The surface covered by this nanobody on its target, a DUF7352 domain-containing protein from Streptomyces, was made mostly of loops, with a short piece of strand alongside. It offered tryptophan, leucine and proline side chains for nonpolar contact, with backbone groups among them available for hydrogen bonds. Every structure and binding outcome here came from computation rather than experiment.

Target sequence: MVVVADVTGQIFRYEVPVDDRWHEIAGCSTPLHVDCRDPWTVEFWAWQREDLPARRYRVFGTGQPIPDGTHYRGTTIAPGGQLVWHLIEQP

Starting nanobody: QLQLVESGGGLVQAGGSMRLSCAASGSISSNAVGWHRQAPGKQRELVAAIYEDATKYDDSVKGRFTISRDNTKNTVYLQMNSLKVEDTAVYYCARFGYGPSYWAYWGQGTQVTVSS

Here is the predicted structure of the unmutated complex.
């Protein structure tokens, strides 16, 4: 017997500026993928989840201290290869 | 060791214009450079940054300030127009690097004073 699963949902794109500040983003799952086409903005894709509360995101550079109690969500390299950004989530 | 030297600061009347220069002792063409400012009693804040051809600006200066670079002179500029008294600060240039801050190399700063 073959079981067919229905899969429904939408993946949206979200932005986090590189500005050393925490940014609230609501209504999405944790990031599925992180990228950086504009060197000053980290982007991520996630499932739309309007039931989920806001979480805070901030971009860190390599070697920059990251606060305890936060979660790593991905690393991306800007065009040109010199800027490396790490996306960090604070619940 | 990379050295950054700011110049072009001084006294200017509100509504006026001024151009700051940041001269580097080594190549800065492949890295990000940012202009920062620190007003008395306030924390240093990023004003504008340039990496390749991508620029960014603090909202308080958008449309008034322009960052640019001249790779043949290893120099980055900040053109400041329509100056306001609240733009009064010491202006610093900095270059990207790895460390406790991604602005790793700093100049000595140049004073900009805007009088009413």
């Amino acid at each position: 017997m073959v079981v067919v699963a229905d899969v429904t949902g939408q993946i949206f794109r979200y932005e986090v500026p590189v500005d050393d500040r925490w940014h609230e983003i609501a209504g999405c799952s944790t990031p599925l993928h992180v990228d950086c086409r504009d060197p000053w903005t980290v982007e991520f894709w996630a499932w739309q989840r309007e039931d989920l509360p806001a979480r805070r995101y901030r971009v860190f550079g390599t070697g920059q201290p990251i606060p305890d109690g936060t979660h790593y969500r991905g690393t991306t390299i800007a065009p040109g290869g010199q800027l490396v950004w790490h996306l960090i989530e604070q619940p | 060791q990379l050295q950054l030297v700011e110049s072009g600061g001084g006294l200017v009347q509100a509504g006026g214009s001024m151009r700051l220069s940041c001269a580097a002792s080594g190549s800065i063409s492949s890295n990000a450079v940012g202009w920062h400012r620190q007003a008395p009693g306030k924390q240093r804040e990023l004003v504008a940054a340039i990496y390749e051809d991508a620029t960014k600006y603090d909202d308080s200066v958008k449309g008034r300030f322009t960052i640019s670079r001249d790779n043949t002179k290893n120099t980055v500029y900040l053109q400041m127009n329509s100056l306001k008294v609240e733009d009064t600060a010491v202006y610093y240039c900095a270059r990207f690097g790895y460390g406790p801050s991604y602005w790793a190399y700093w100049g000595q700063g140049t004073q900009v004073t805007v009088s009413s």

Numbering is sequential along each chain and follows no antibody scheme. In the starting model, the binder's A32 in CDR1 and A49, Y51, A54 and K56 in CDR2 gathered around target W40. Binder Y51 also lay along the target loop from P79 to L83 and hydrogen-bonded to its backbone. From CDR3, F96 rested against target L83 and W85, while Y102 reached target D20, Q64 and W85.

## Step 1: A49V

The predicted verdict on A49V in CDR2 was that binding worsened. The alanine had rested against target W40, but the valine variant could not be placed on the target with confidence, so its contacts were unknown. A branched side chain may have been too bulky beside the tryptophan. The starting design remained the running best.

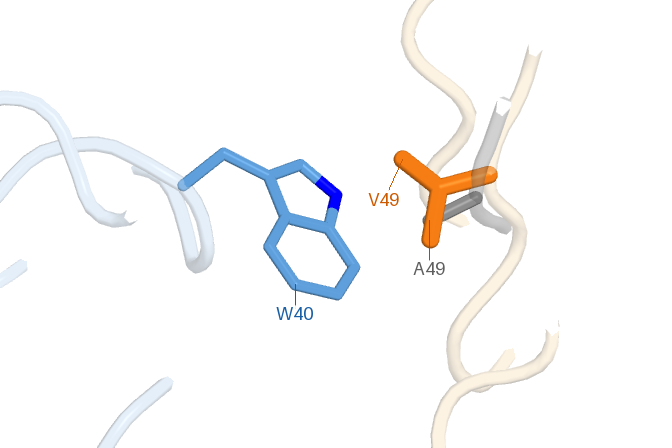
A49V beside target W40, with the old side chain in gray, the new one in orange and the target residue in blue. Dashes in these pictures mark polar contacts in a single prediction; some don't hold up in repeat predictions, and the text doesn't count them.

## Step 2: P100G

P100G in CDR3 likely favored complex formation, according to the prediction. The proline had only grazed target G63, Q64 and P65, and the glycine made similarly faint contact with target T62, Q82, L83 and V84. The gains came elsewhere: binder N31 hydrogen-bonded to target Q82, and binder Y102 formed a backbone-to-backbone hydrogen bond with target T62.

Proline restricts the backbone, whereas glycine allows angles that other residues rarely adopt, so the loop probably became free to settle differently. This variant became the running best.

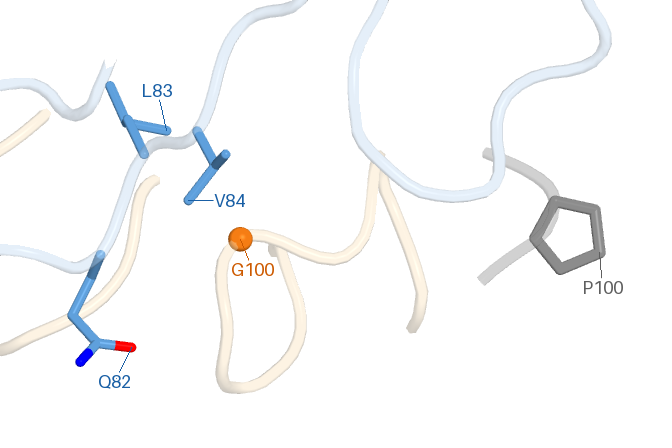
P100G with target Q82, L83 and V84, the old binder laid onto the new pose.

## Step 3: T55F

With T55F in CDR2, predicted binding persisted about unchanged relative to the running best. Threonine and phenylalanine both merely brushed target W40, so the added ring apparently found no useful surface to cover. The mutation was not kept.

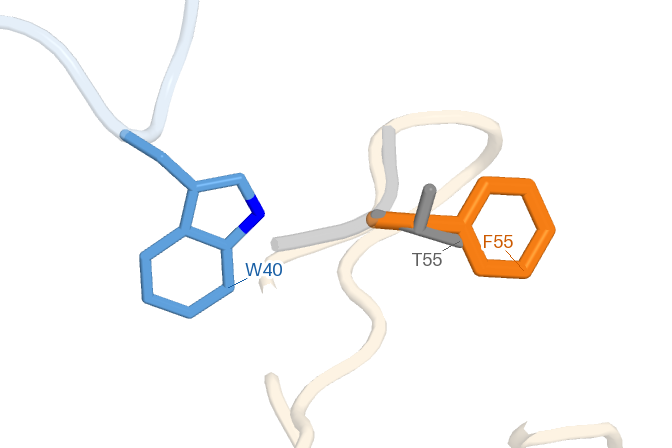
T55F near target W40.

## Step 4: A32L

The binder was altered by A32L in CDR1, and its modelled grip on the target was greatly loosened. Leucine still met target W40 and L83, as alanine had. However, binder A54 lost its backbone hydrogen bond to target W40, binder Y51 came away from target G80, and binder Y102 came away from target W85.

Losses in both other CDRs suggested that the larger side chain acted as a wedge in a space suited to a methyl group. Alanine stayed.

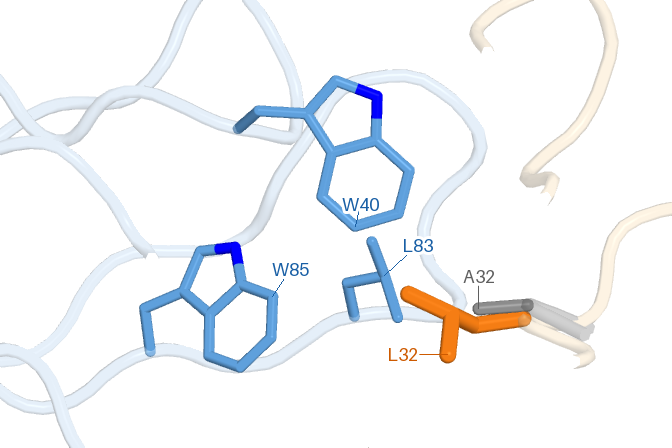
A32L with target W40, L83 and W85.

## Step 5: F96Y and G97A

Once F96Y and G97A were made in CDR3, the predicted interaction with the target was undermined. Tyrosine kept the phenylalanine's contacts with target L83 and W85 and added W40, while position 97 had no consistent contact before or after. Binder S101 gained contact with target G61 and hydrogen bonds to the backbone of T62 and V84. In exchange, binder N31 lost its hydrogen bond to target Q82, and binder Y102 lost both its hydrogen bond to target D20 and its contact with G61.

The new hydroxyl may have been costly to bury, or the loop may have needed its glycine, but the two effects could not be separated. Neither mutation was kept.

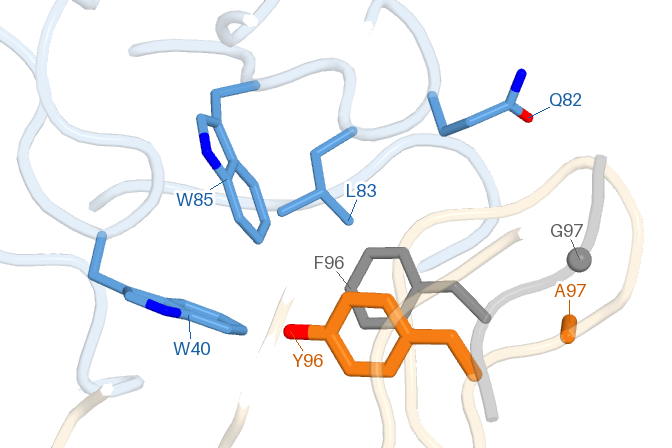
F96Y and G97A with target W40, Q82, L83 and W85.

## Step 6: S30D and N31Y

Given S30D and N31Y in CDR1, the variant was expected to surpass the running best in binding the target. Position 30 stayed in marginal contact with target Q82. At position 31, the asparagine's hydrogen bond to Q82 gave way to a tyrosine lying against that residue. Binder Y98 also came to rest on Q82, and the backbone of binder G99 hydrogen-bonded to it.

A glutamine's flat amide and methylene groups make good partners for aromatic rings, so enclosing Q82 plausibly helped, although neither mutation was tested alone. Both joined P100G in the running best.

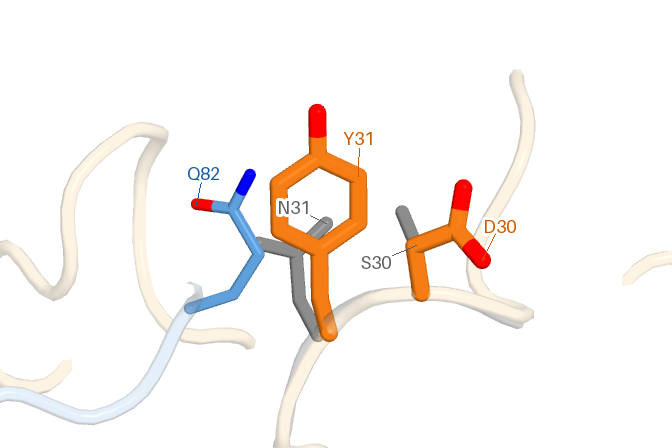
S30D and N31Y beside target Q82.

## Step 7: G100E

With G100E in CDR3, computed binding deteriorated relative to the running best. Glycine had lightly touched target T62 and Q82 through V84, whereas glutamate skimmed only T62 and G63. Binder F96 gained contact with target W40, and binder S101 engaged target G61 and T62. Meanwhile, binder Y31 left target Q82, binder A32 left target L83, and binder Y51 lost its hydrogen bond to the backbone of target P79.

A side chain here seemed to shift CDR3 at the expense of the hold on the target's P79 to L83 loop. Glycine stayed.

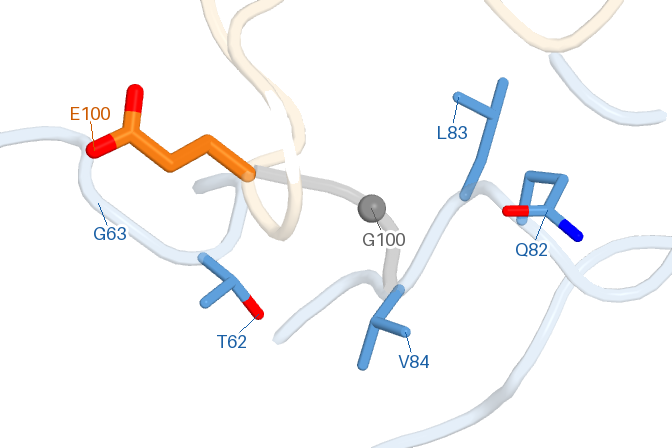
G100E with target T62, G63, Q82, L83 and V84.

## Step 8: T55P

For T55P in CDR2, the predicted verdict was that binding held steady. Proline, like threonine, made only glancing contact with target W40. Binder A32 lost its contact with W40 and binder Y51 no longer lay against target P79, apparently at little net cost. The running best was unchanged.

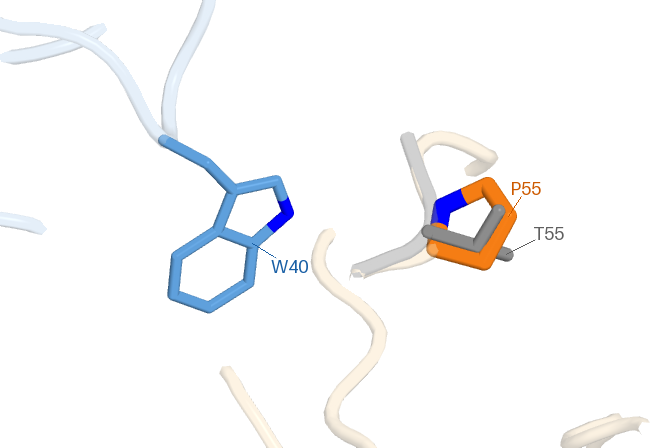
T55P near target W40.

## Step 9: E52L

E52L in CDR2 was predicted to favor complex formation. Both side chains sat at the fringe of target P79 and G80, and the contacts did not explain the gain. One possibility was that a neutral side chain suited this uncharged patch better than a carboxylate, which prefers to stay hydrated. E52L was carried into the running best.

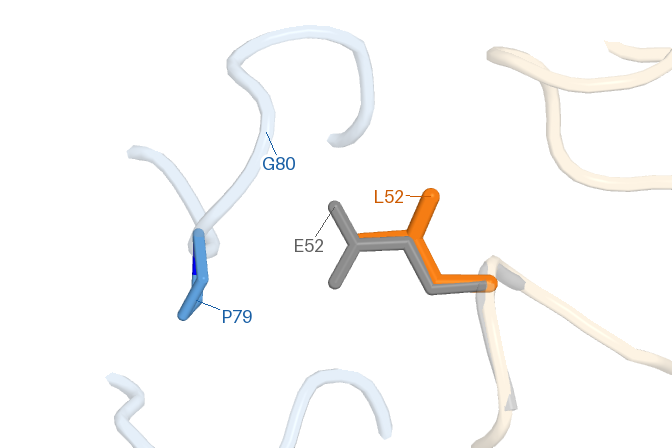
E52L near target P79 and G80.

## Step 10: F96W

F96W in CDR3 loosened the binder's modelled grip on the target. Tryptophan preserved the contacts with target L83 and W85 and added a hydrogen bond to the backbone of Q82. Binder Y51 gained another to the backbone of target G80, but binder Y98 lost its contact with target Q82.

Extra hydrogen bonds need not help, since the groups involved give up bonds to water. Together with the tyrosine variant, this hinted that the site fitted a plain phenyl ring better than a larger, more polar one. Phenylalanine stayed.

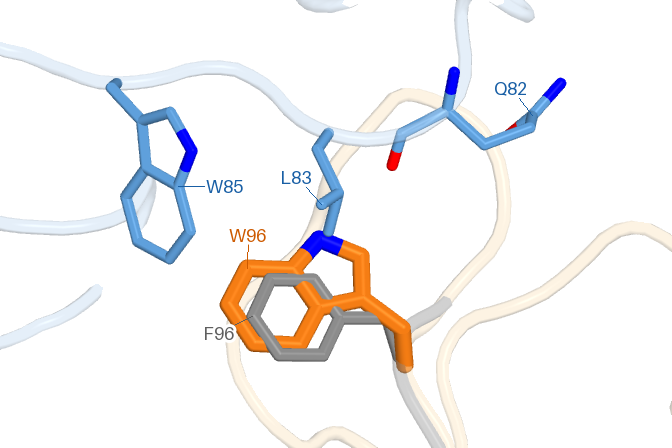
F96W with target Q82, L83 and W85.

## Step 11: A49W

Once A49W was made in CDR2, the computed interaction was weakened. Alanine had touched only target W40, while tryptophan reached V18 and W85 too. That reach came with the loss of binder A32's contact with target W40, binder A54's backbone hydrogen bond to W40, and binder K56's hydrogen bond to the backbone of target V18.

As with valine, the likely trouble was crowding around W40. The mutation was dropped.

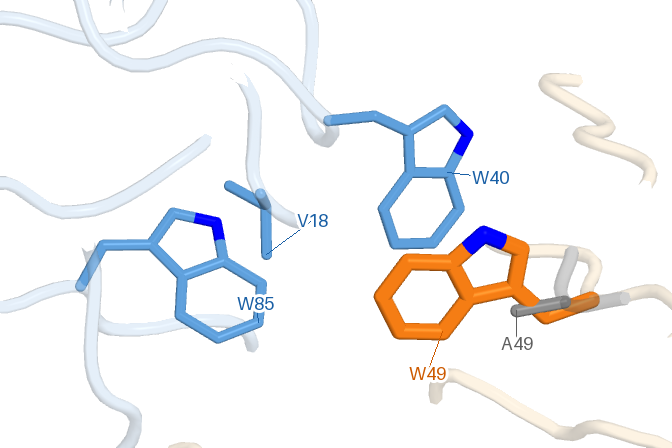
A49W with target V18, W40 and W85.

## Step 12: G100V

Given G100V in CDR3, the variant was expected to fall short of the running best in binding. Like glutamate, valine grazed target T62 and G63 and gave up glycine's light contact with Q82 through V84. Binder S101 engaged target G61, T62 and V84, but binder Y31 and A32 again parted from target Q82 and L83, respectively. Binder Y51 also lost its hydrogen bond to the backbone of target G81.

Rigid, charged and branched nonpolar residues had all trailed glycine, which pointed to a need for its flexibility or small size. It was retained.

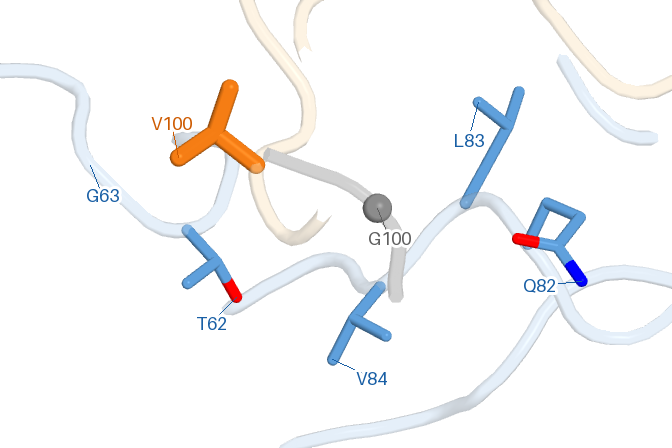
G100V with target T62, G63, Q82, L83 and V84.

## Step 13: Y102H

The predicted verdict on Y102H in CDR3 was that binding stayed level. Histidine kept the contacts with target G61 and Q64, the hydrogen bond to Q64 and the backbone pairing with T62. It lacked tyrosine's hydrogen bond to target D20 and its contact with W85, suggesting that these were dispensable or that their loss was offset. The running best kept tyrosine.

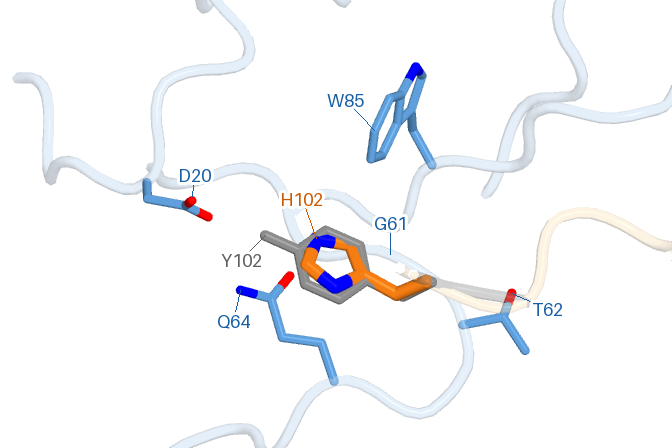
Y102H with target D20, G61, T62, Q64 and W85.

## Step 14: T55P

T55P, now tried in a CDR2 carrying E52L, likely left complex formation unaffected, going by the prediction. Either residue only brushed target W40, and binder A32 again lost its contact with that tryptophan. Position 55 appeared tolerant, but proline was not adopted.

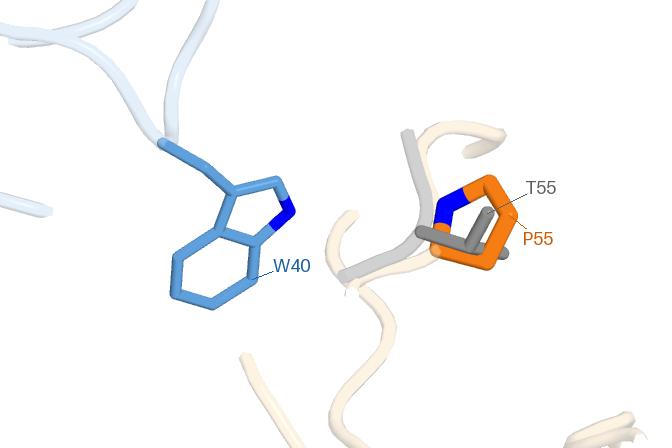
T55P shown with target W40.

## Step 15: A32L and T55M

With A32L in CDR1 and T55M in CDR2, predicted binding deteriorated relative to the running best. Leucine kept alanine's contacts with target W40 and L83, and methionine remained as peripheral to W40 as threonine. Binder A54 lost its backbone hydrogen bond to target W40, and binder Y102 separated from target W85.

Both losses had also followed A32L alone, making leucine the likelier cause. The setback was smaller than in step 4, but the background had changed too, so T55M could not be credited. Neither mutation was kept.

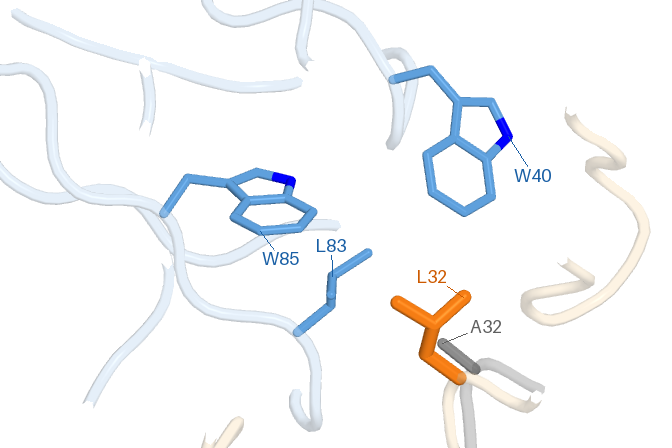
A32L shown with target W40, L83 and W85.

## Step 16: K56N

The binder was altered by K56N in CDR2, and its modelled grip stayed about as it was. Asparagine reproduced both the lysine's hydrogen bond to the backbone of target V18 and its contact with target W40. Both side chains can donate a hydrogen bond, so the positive charge seemed unnecessary. Lysine stayed.

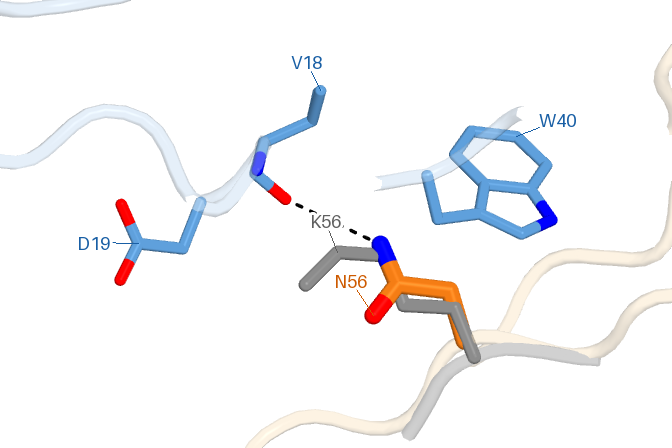
K56N with target V18, D19 and W40.

## The overall best and what the predictions favored

The overall best was the design from step 9, carrying S30D, N31Y, E52L and P100G. Its predicted binding was far better than that of the start, and its interface was modelled with moderate confidence.

Final nanobody: QLQLVESGGGLVQAGGSMRLSCAASGSISDYAVGWHRQAPGKQRELVAAIYLDATKYDDSVKGRFTISRDNTKNTVYLQMNSLKVEDTAVYYCARFGYGGSYWAYWGQGTQVTVSS

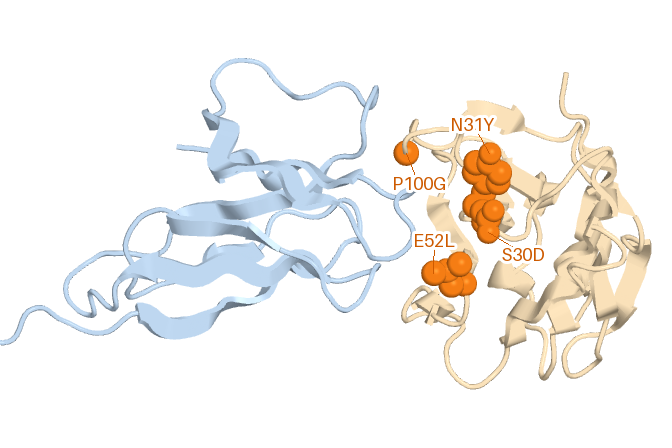
The whole final complex, with the target in pale blue, the binder in pale orange and the side chains that differ from the start as orange spheres.

The predictions favored a binder that fitted closely around target W40 and held the target's P79 to L83 loop. Around W40, that meant small side chains at binder positions 32 and 49, an undisturbed backbone hydrogen bond from A54, and a donor such as lysine or asparagine at 56. Binder Y51 bridged both target features, though it was never mutated. Phenylalanine at binder 96 suited target L83 and W85, while binder Y31, introduced together with D30, joined Y98 and G99 around target Q82.

Elsewhere on the binder, the predictions preferred glycine at 100 and leucine over glutamate at 52. They accepted tyrosine or histidine at 102 and were indifferent to the single mutations tried at 55. The changes they argued against were added bulk at 32 or 49, a larger ring at 96, and a side chain at 100, even when these brought new contacts.